# Reading a nanobody interface, one candidate at a time

The target is a bacterial DUF1667 domain-containing protein, or possibly one domain of it: MTTPTNITCTCCPLGCDLKIDQSGNEFIVTGNKCPRGKKYAIEEMTAPKRVITSTVKVIGGLYPVIPVKTSQPIPKEKIFTIMRILASVEIVAPIHIGAVIMKDIAGTGADIVATKKILTFLSILSKNTSST

The starting binder is a nanobody (VHH): QVQLQESGGGLVQAGGSLRLSCAASGTTSGFLVAGWYRQAPGKEREFVATIYGSGKINYADSVKGRFTISRDNAKNTVYLQMNSLKPEDTAVYYCAVVLEDDPEVGYWGQGTQVTVSS

In silico complex, binder last:
């Protein structure tokens, strides 16, 4: 009996604690309350994918960075490559929610999209100009 | 109420240096972003430099390598060290600030004159 792997199922509200044992070429999954938990566990062991969240540098905004995410799950083995790419990216404010920062990141088919709005520093100062 | 006090302007010969200061009073909040703009006679107000609460800094291309922005968090003050001054740097310099506790409100200083003679 190999050392079991434990993961938390995200397929249902119960959040089942899944136990995964490998016996030969098969995975044996226990702790699931529904069939989706078994499928999830097998996919996690063979071809894991993730939505990635990170930050990107912003020029001329109220904030120097903006939160971003991948538009769809990407292969787990691409995470470090994607993080390295994002560390070198700079974008210019203003930025709206959903703006595409980079298309097809690292050849994954996923885009990098902004998850917050960032206004320019100057636009806030302009709102406060005296007009009496 | 929040007030900005600018100082350090004046008359200087070309090649000289000046250090501008901008102290915020009437608040205990730190800066979300602070910076300097300048306006020469007959021209629009132009960006010079910004510094963020994180310490990230941006400069206009015309001043890179000659001007340095910095801050003193304990004094709630932002500085602009201006070296290798040129007659083209002659302008009124304005401090600009947005505070962390109210990011929808920005403040301008009253301006300080910098004059660079040839």

Numbering runs sequentially along each chain and follows no antibody scheme. All structures and outcomes here are computational: a prediction, not an assay, decides each verdict.

The site has two main parts. One is the target loop from Gly60 to Pro64, met at the start by binder Leu32, Tyr52, Lys56 and Val98. The other is a helical patch at target Phe121 and Leu122, continuing into a loop that includes Ile124, Leu125, Lys127 and Asn128. Binder Val33, Tyr37, Thr50, Ala96 and Val98 surround Phe121.

A script chooses the substitutions. Each candidate is built on, and compared with, the best design so far, called the current lead. Initially, this is the starting nanobody.

## CDR1 against the target loop and helix

The first candidate, p.Leu32Thr, is predicted to be a worse binder than the current lead. Binder Leu32 lies against target Leu62 and Tyr63, whereas the threonine variant yields no reliable pose. A shorter, more polar side chain probably covers this hydrophobic pair less well. Leucine stays.

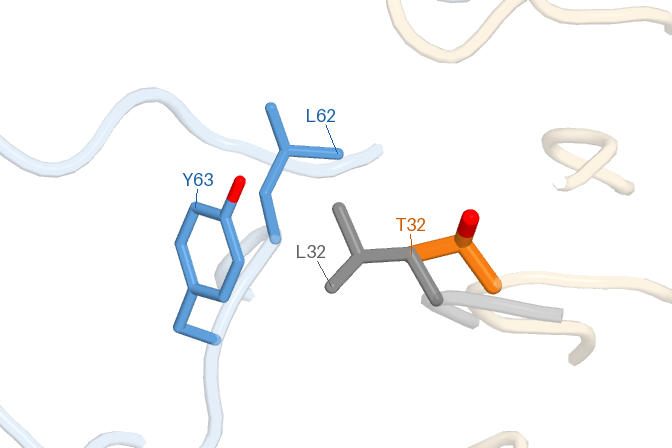
Binder p.Leu32Thr near target Leu62 and Tyr63, with the old side chain in gray, the new one in orange and target residues in blue. These views use one predicted model apiece and draw its polar contacts as dashes; some don't hold up in repeat predictions, and the text doesn't count them.

With p.Val33Ala, the predicted interface is better than that of the current lead. Both side chains rest on target Phe121, so the smaller one may simply let the surfaces settle differently. Binder Tyr37 gains contact with target Leu125, while binder Glu104 forms a salt bridge with target Lys117 and meets Leu119. These gains come as binder Tyr52 loses its hydrogen bond to target Gly61 and its packing against Gly61 and Tyr63. The Ala33 design becomes the current lead.

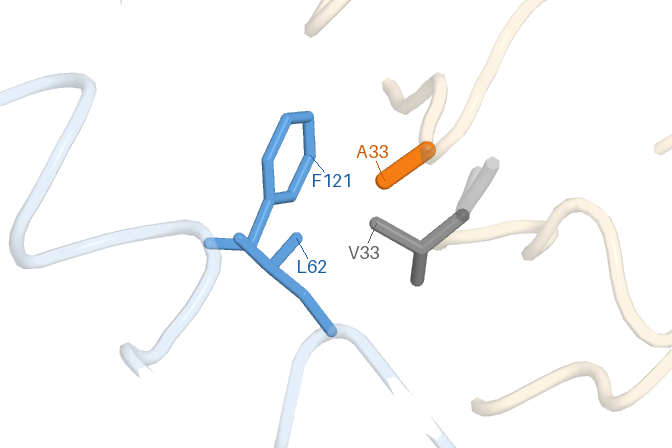
Binder p.Val33Ala beside target Leu62 and Phe121.

According to the prediction, p.Leu32Phe binds about as well as the current lead. The ring keeps target Tyr63 but gives up Leu62, and the pose shifts. Binder Tyr37, Arg45 and Phe47 gain target Phe121, Leu122 and Gly60, respectively. Meanwhile, binder Tyr37 and Ala96 lose target Leu125, and binder Thr50 loses Phe121. The exchange appears to balance, and the lead is unchanged.

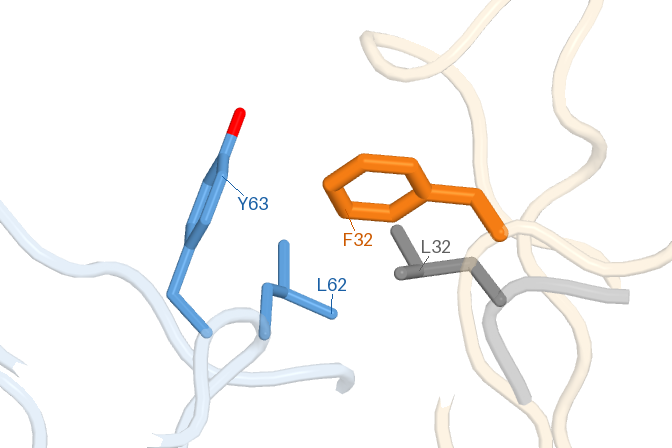
Binder p.Leu32Phe beside target Leu62 and Tyr63.

## CDR3 and CDR2 around the hydrophobic surface

Predicted affinity for p.Val105Ala stays about the same. In the current lead, this CDR3 valine only grazes target Ile124, and alanine does likewise. Trimming so peripheral a side chain probably removes little buried surface. Valine is retained.

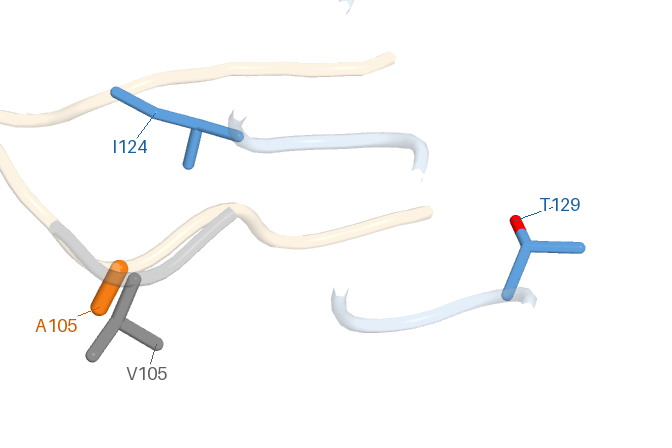
Binder p.Val105Ala near target Ile124 and Thr129.

Benchmarked against the current lead, p.Val98Leu ranks far lower for predicted binding. Binder Val98, in CDR3, nestles against target Phe121 and Ile124; with leucine, the complex cannot be placed with confidence. Both residues are hydrophobic, so shape is the likely problem: leucine is longer and branches farther from the backbone. Val98 stays.

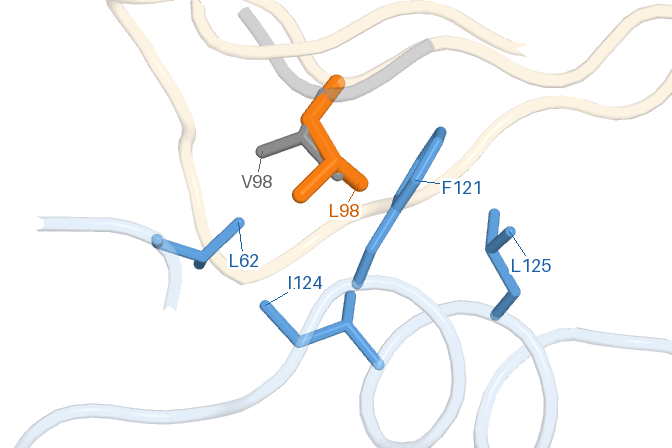
Binder p.Val98Leu among target Leu62, Phe121, Ile124 and Leu125.

The candidate p.Tyr52Lys is predicted to be a much worse binder. Tyr52, in CDR2, lies against target Leu62, and the lysine variant has no dependable pose. A flexible, charged chain is plausibly a poor replacement for a broad ring on this nonpolar surface. The substitution is dropped.

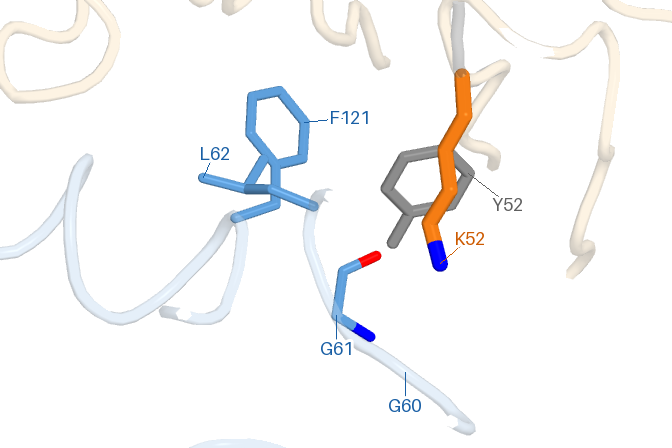
Binder p.Tyr52Lys laid onto the earlier design's pose, near target Gly60, Gly61, Leu62 and Phe121.

For p.Pro103Tyr, the modelled interface is far worse than that of the current lead. Binder Pro103 only brushes target Leu62, Tyr63 and Ile124, yet the variant's placement becomes uncertain. Those light contacts do not explain so large a loss. Proline may hold CDR3 in shape, or tyrosine may be too bulky here. Proline remains.

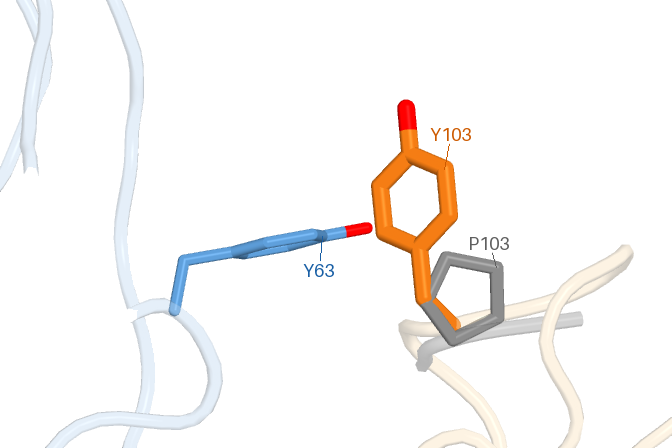
Binder p.Pro103Tyr near target Tyr63.

## Paired substitutions across the CDRs

According to the prediction, the candidate with p.Thr50Arg and p.Pro103Glu binds worse than the current lead. In CDR2, Arg50 meets target Phe121 as threonine does. Binder Glu103 makes a hydrogen bond to target Tyr63, but neighbouring Glu104 loses target Leu119. Placing a charge against the hydrophobic patch could be costly, as could losing proline's rigidity. The effects cannot be separated, and neither substitution is kept.

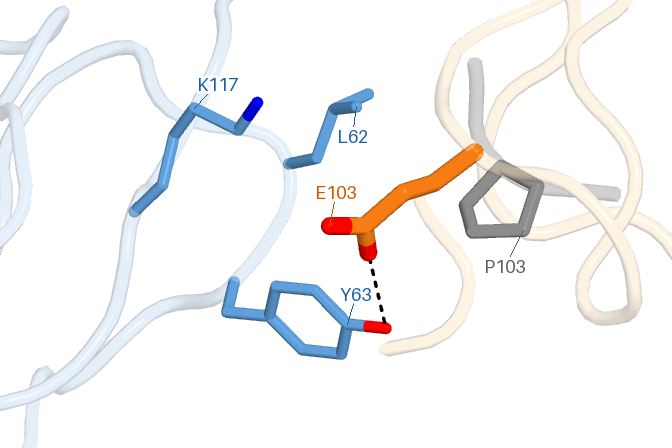
Binder p.Pro103Glu near target Leu62, Tyr63 and Lys117.

Predicted affinity for p.Leu32Phe with p.Tyr52Val goes down sharply. In the current lead, both binder positions touch target Leu62, and Leu32 also touches Tyr63; the variant has no trustworthy pose. Because Phe32 alone is roughly neutral, suspicion falls on Val52, which is hydrophobic but lacks tyrosine's reach and hydroxyl. The two changes may also interact. The pair is discarded.

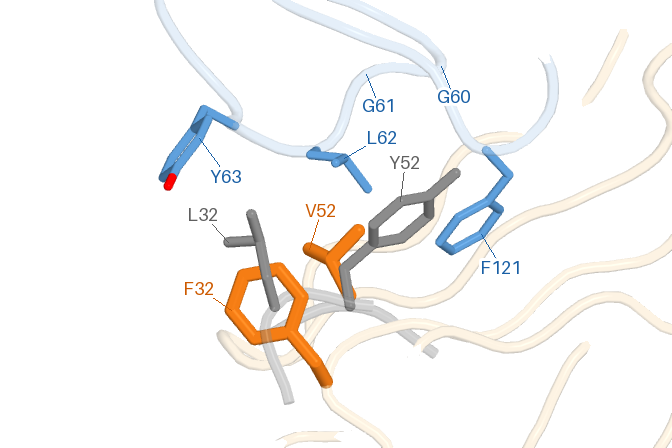
Binder p.Tyr52Val and p.Leu32Phe near target Gly60, Gly61, Leu62, Tyr63 and Phe121.

Set against the current lead, p.Leu32Ile with p.Tyr52Phe ranks lower for predicted binding. Binder Ile32 preserves contact with target Leu62 and Tyr63, while binder Phe52 keeps Leu62 and adds Phe121. The contacts therefore do not explain the decline. Altered branching or the missing hydroxyl might matter, but this candidate cannot tell us which. The lead stands.

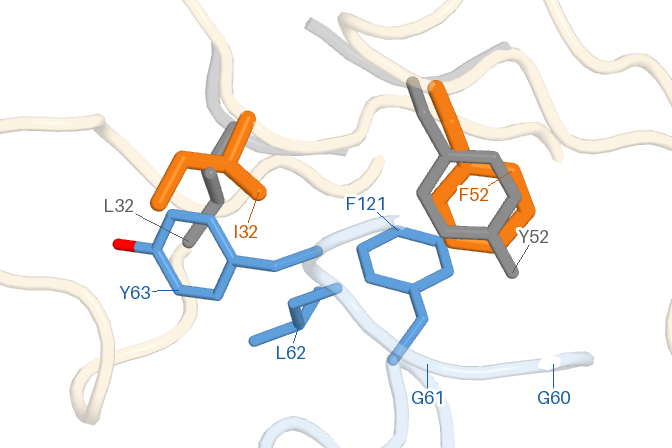
Binder p.Tyr52Phe and p.Leu32Ile near target Gly60, Gly61, Leu62, Tyr63 and Phe121.

The combination of p.Gly35Ser and p.Tyr52Asp is expected to be a much worse binder. Binder Gly35, in CDR1, only skims target Phe121, Tyr52 rests on target Leu62, and replacing both leaves no reliable pose. Aspartate puts a short, charged group where a ring meets a hydrophobe, and serine may crowd Phe121. Either could contribute, and neither is carried forward.

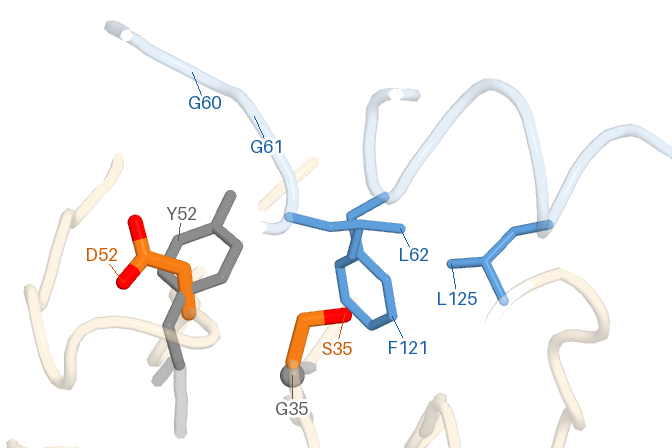
Binder p.Tyr52Asp and p.Gly35Ser laid onto the earlier design's pose, near target Gly60, Gly61, Leu62, Phe121 and Leu125.

With p.Leu32Phe and p.Asp102Glu, the predicted interface is better than that of the current lead. Binder Phe32 again touches target Tyr63 without Leu62, and the pose shifts. Binder Tyr37 gains target Phe121 and Phe47 gains Ile59 and Gly60, while Tyr37 and Ala96 lose Leu125 and Thr50 loses Phe121.

In CDR3, Asp102 has no stable partner, but the longer Glu102 lies against target Lys127 and forms a salt bridge with it. Since Phe32 alone is roughly neutral, glutamate probably supplies the gain, although it may need the shifted pose. Both substitutions join Ala33 in the current lead.

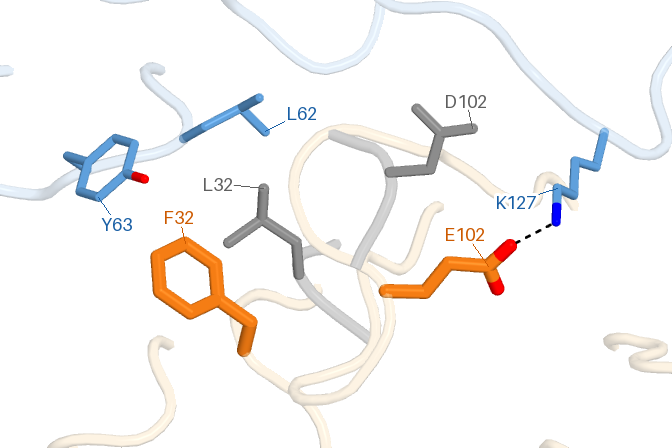
Binder p.Leu32Phe and p.Asp102Glu with target Leu62, Tyr63 and Lys127.

## The Gly61 loop and the rim of Phe121

According to the prediction, p.Tyr52Phe binds far worse than the current lead. In this lead, binder Tyr52 hydrogen-bonds to the backbone of target Gly61 and lies against Leu62, Tyr63 and Pro64. Phenylalanine removes only the hydroxyl, yet no convincing pose emerges. This suggests that the hydroxyl helps anchor the ring on the loop, and that an aromatic side chain alone is insufficient. Tyrosine stays.

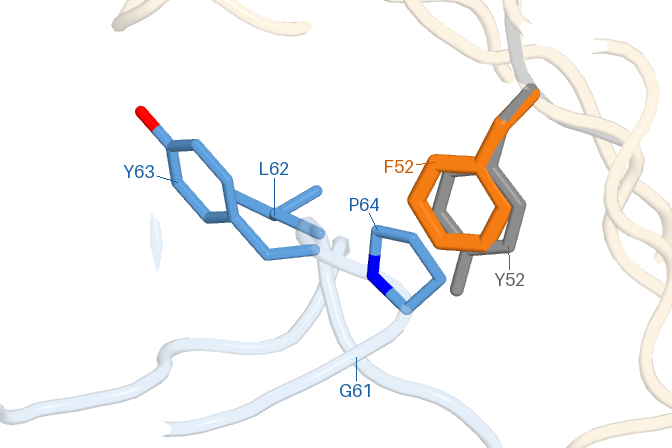
Binder p.Tyr52Phe laid onto the earlier design's pose, near target Gly61, Leu62, Tyr63 and Pro64.

Predicted affinity for p.Ala96Val stays about the same. Both residues, at the base of CDR3, contact target Phe121. Binder Thr50 gains Phe121 and Trp108 gains a hydrogen bond to target Ser126. However, binder Glu102 loses its packing against target Lys127, and Tyr107 and the Trp108 backbone lose their contacts with target Asn128. The extra bulk seems to be accommodated without net benefit, so alanine remains.

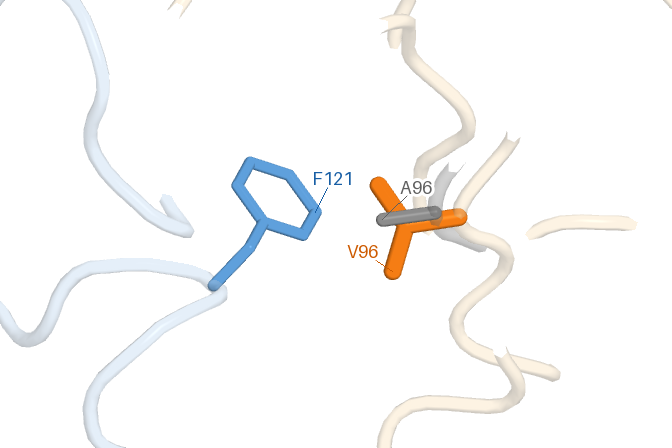
Binder p.Ala96Val beside target Phe121.

Compared with the current lead, p.Thr50Ala with p.Glu102Thr ranks lower for predicted binding. Binder Thr50 lightly touches target Gly61 and Phe121, and alanine only grazes Phe121. Short, uncharged Thr102 has no lasting target contact, so the salt bridge to Lys127 disappears. Binder Tyr107 and Trp108 also lose their links to target Asn128. The lost charge pair is a plausible cause, though Ala50 may share responsibility. Neither substitution is kept.

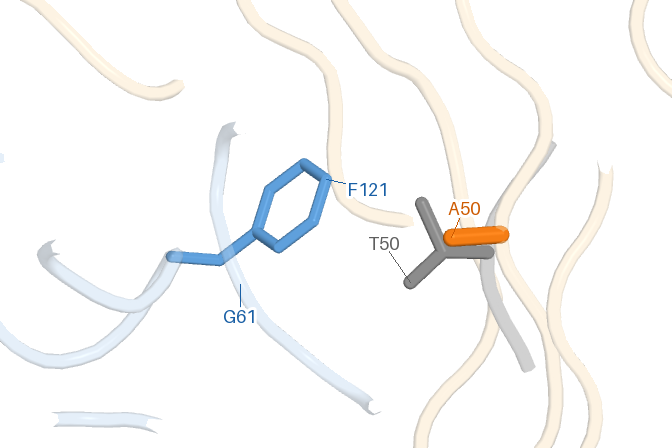
Binder p.Thr50Ala near target Gly61 and Phe121.

The candidate p.Thr50Ile is predicted to be a better binder. Where binder Thr50 only brushes target Gly61 and Phe121, isoleucine sits firmly against Phe121. Binder Asn58 also gains a hydrogen bond to the backbone of target Gly60. Isoleucine keeps threonine's branching but is larger and wholly nonpolar, which probably suits the aromatic ring. This design becomes the current lead.

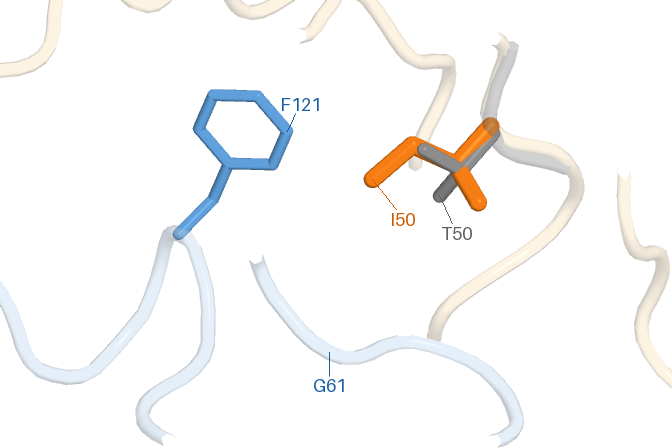
Binder p.Thr50Ile beside target Gly61 and Phe121.

## What this target wants from a binder

The best design overall carries p.Leu32Phe, p.Val33Ala, p.Thr50Ile and p.Asp102Glu. Its interface is modelled with confidence, and its predicted binding is far better than that of the starting nanobody.

Its sequence is: QVQLQESGGGLVQAGGSLRLSCAASGTTSGFFAAGWYRQAPGKEREFVAIIYGSGKINYADSVKGRFTISRDNAKNTVYLQMNSLKPEDTAVYYCAVVLEDEPEVGYWGQGTQVTVSS

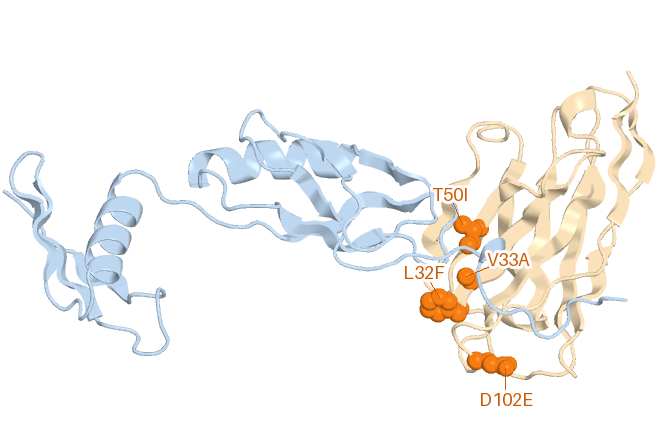
The whole final complex, with the target in pale blue, the binder in pale orange and side chains that differ from the start as orange spheres.

The predictions favor a closely fitted hydrophobic surface around target Phe121, supplied by binder Tyr37, Ile50, Ala96, Val98 and Trp108, with Tyr37, Arg45 and Trp108 covering target Leu122. Size matters position by position: the preferences are isoleucine over threonine at 50, alanine over valine at 33, and valine over leucine at 98. Position 96 accepts alanine or valine.

Along the target loop, they favor binder Tyr52, with both its ring and its hydroxyl, and a large hydrophobe such as leucine or phenylalanine at 32 against target Tyr63. In the final model, binder Phe47, Lys56 and Asn58 extend this contact, with Asn58 hydrogen-bonding to the backbone of target Val58 and Gly60. At the other edge, they favor glutamate at binder 102, long enough to pair with target Lys127, alongside backbone hydrogen bonds from binder Gly106 to target Leu125 and Lys127.

The predictions argue against threonine at binder 32, leucine at 98 and replacing Tyr52 or Pro103, since every candidate altering either of those two residues ranks lower, though some carry a second substitution.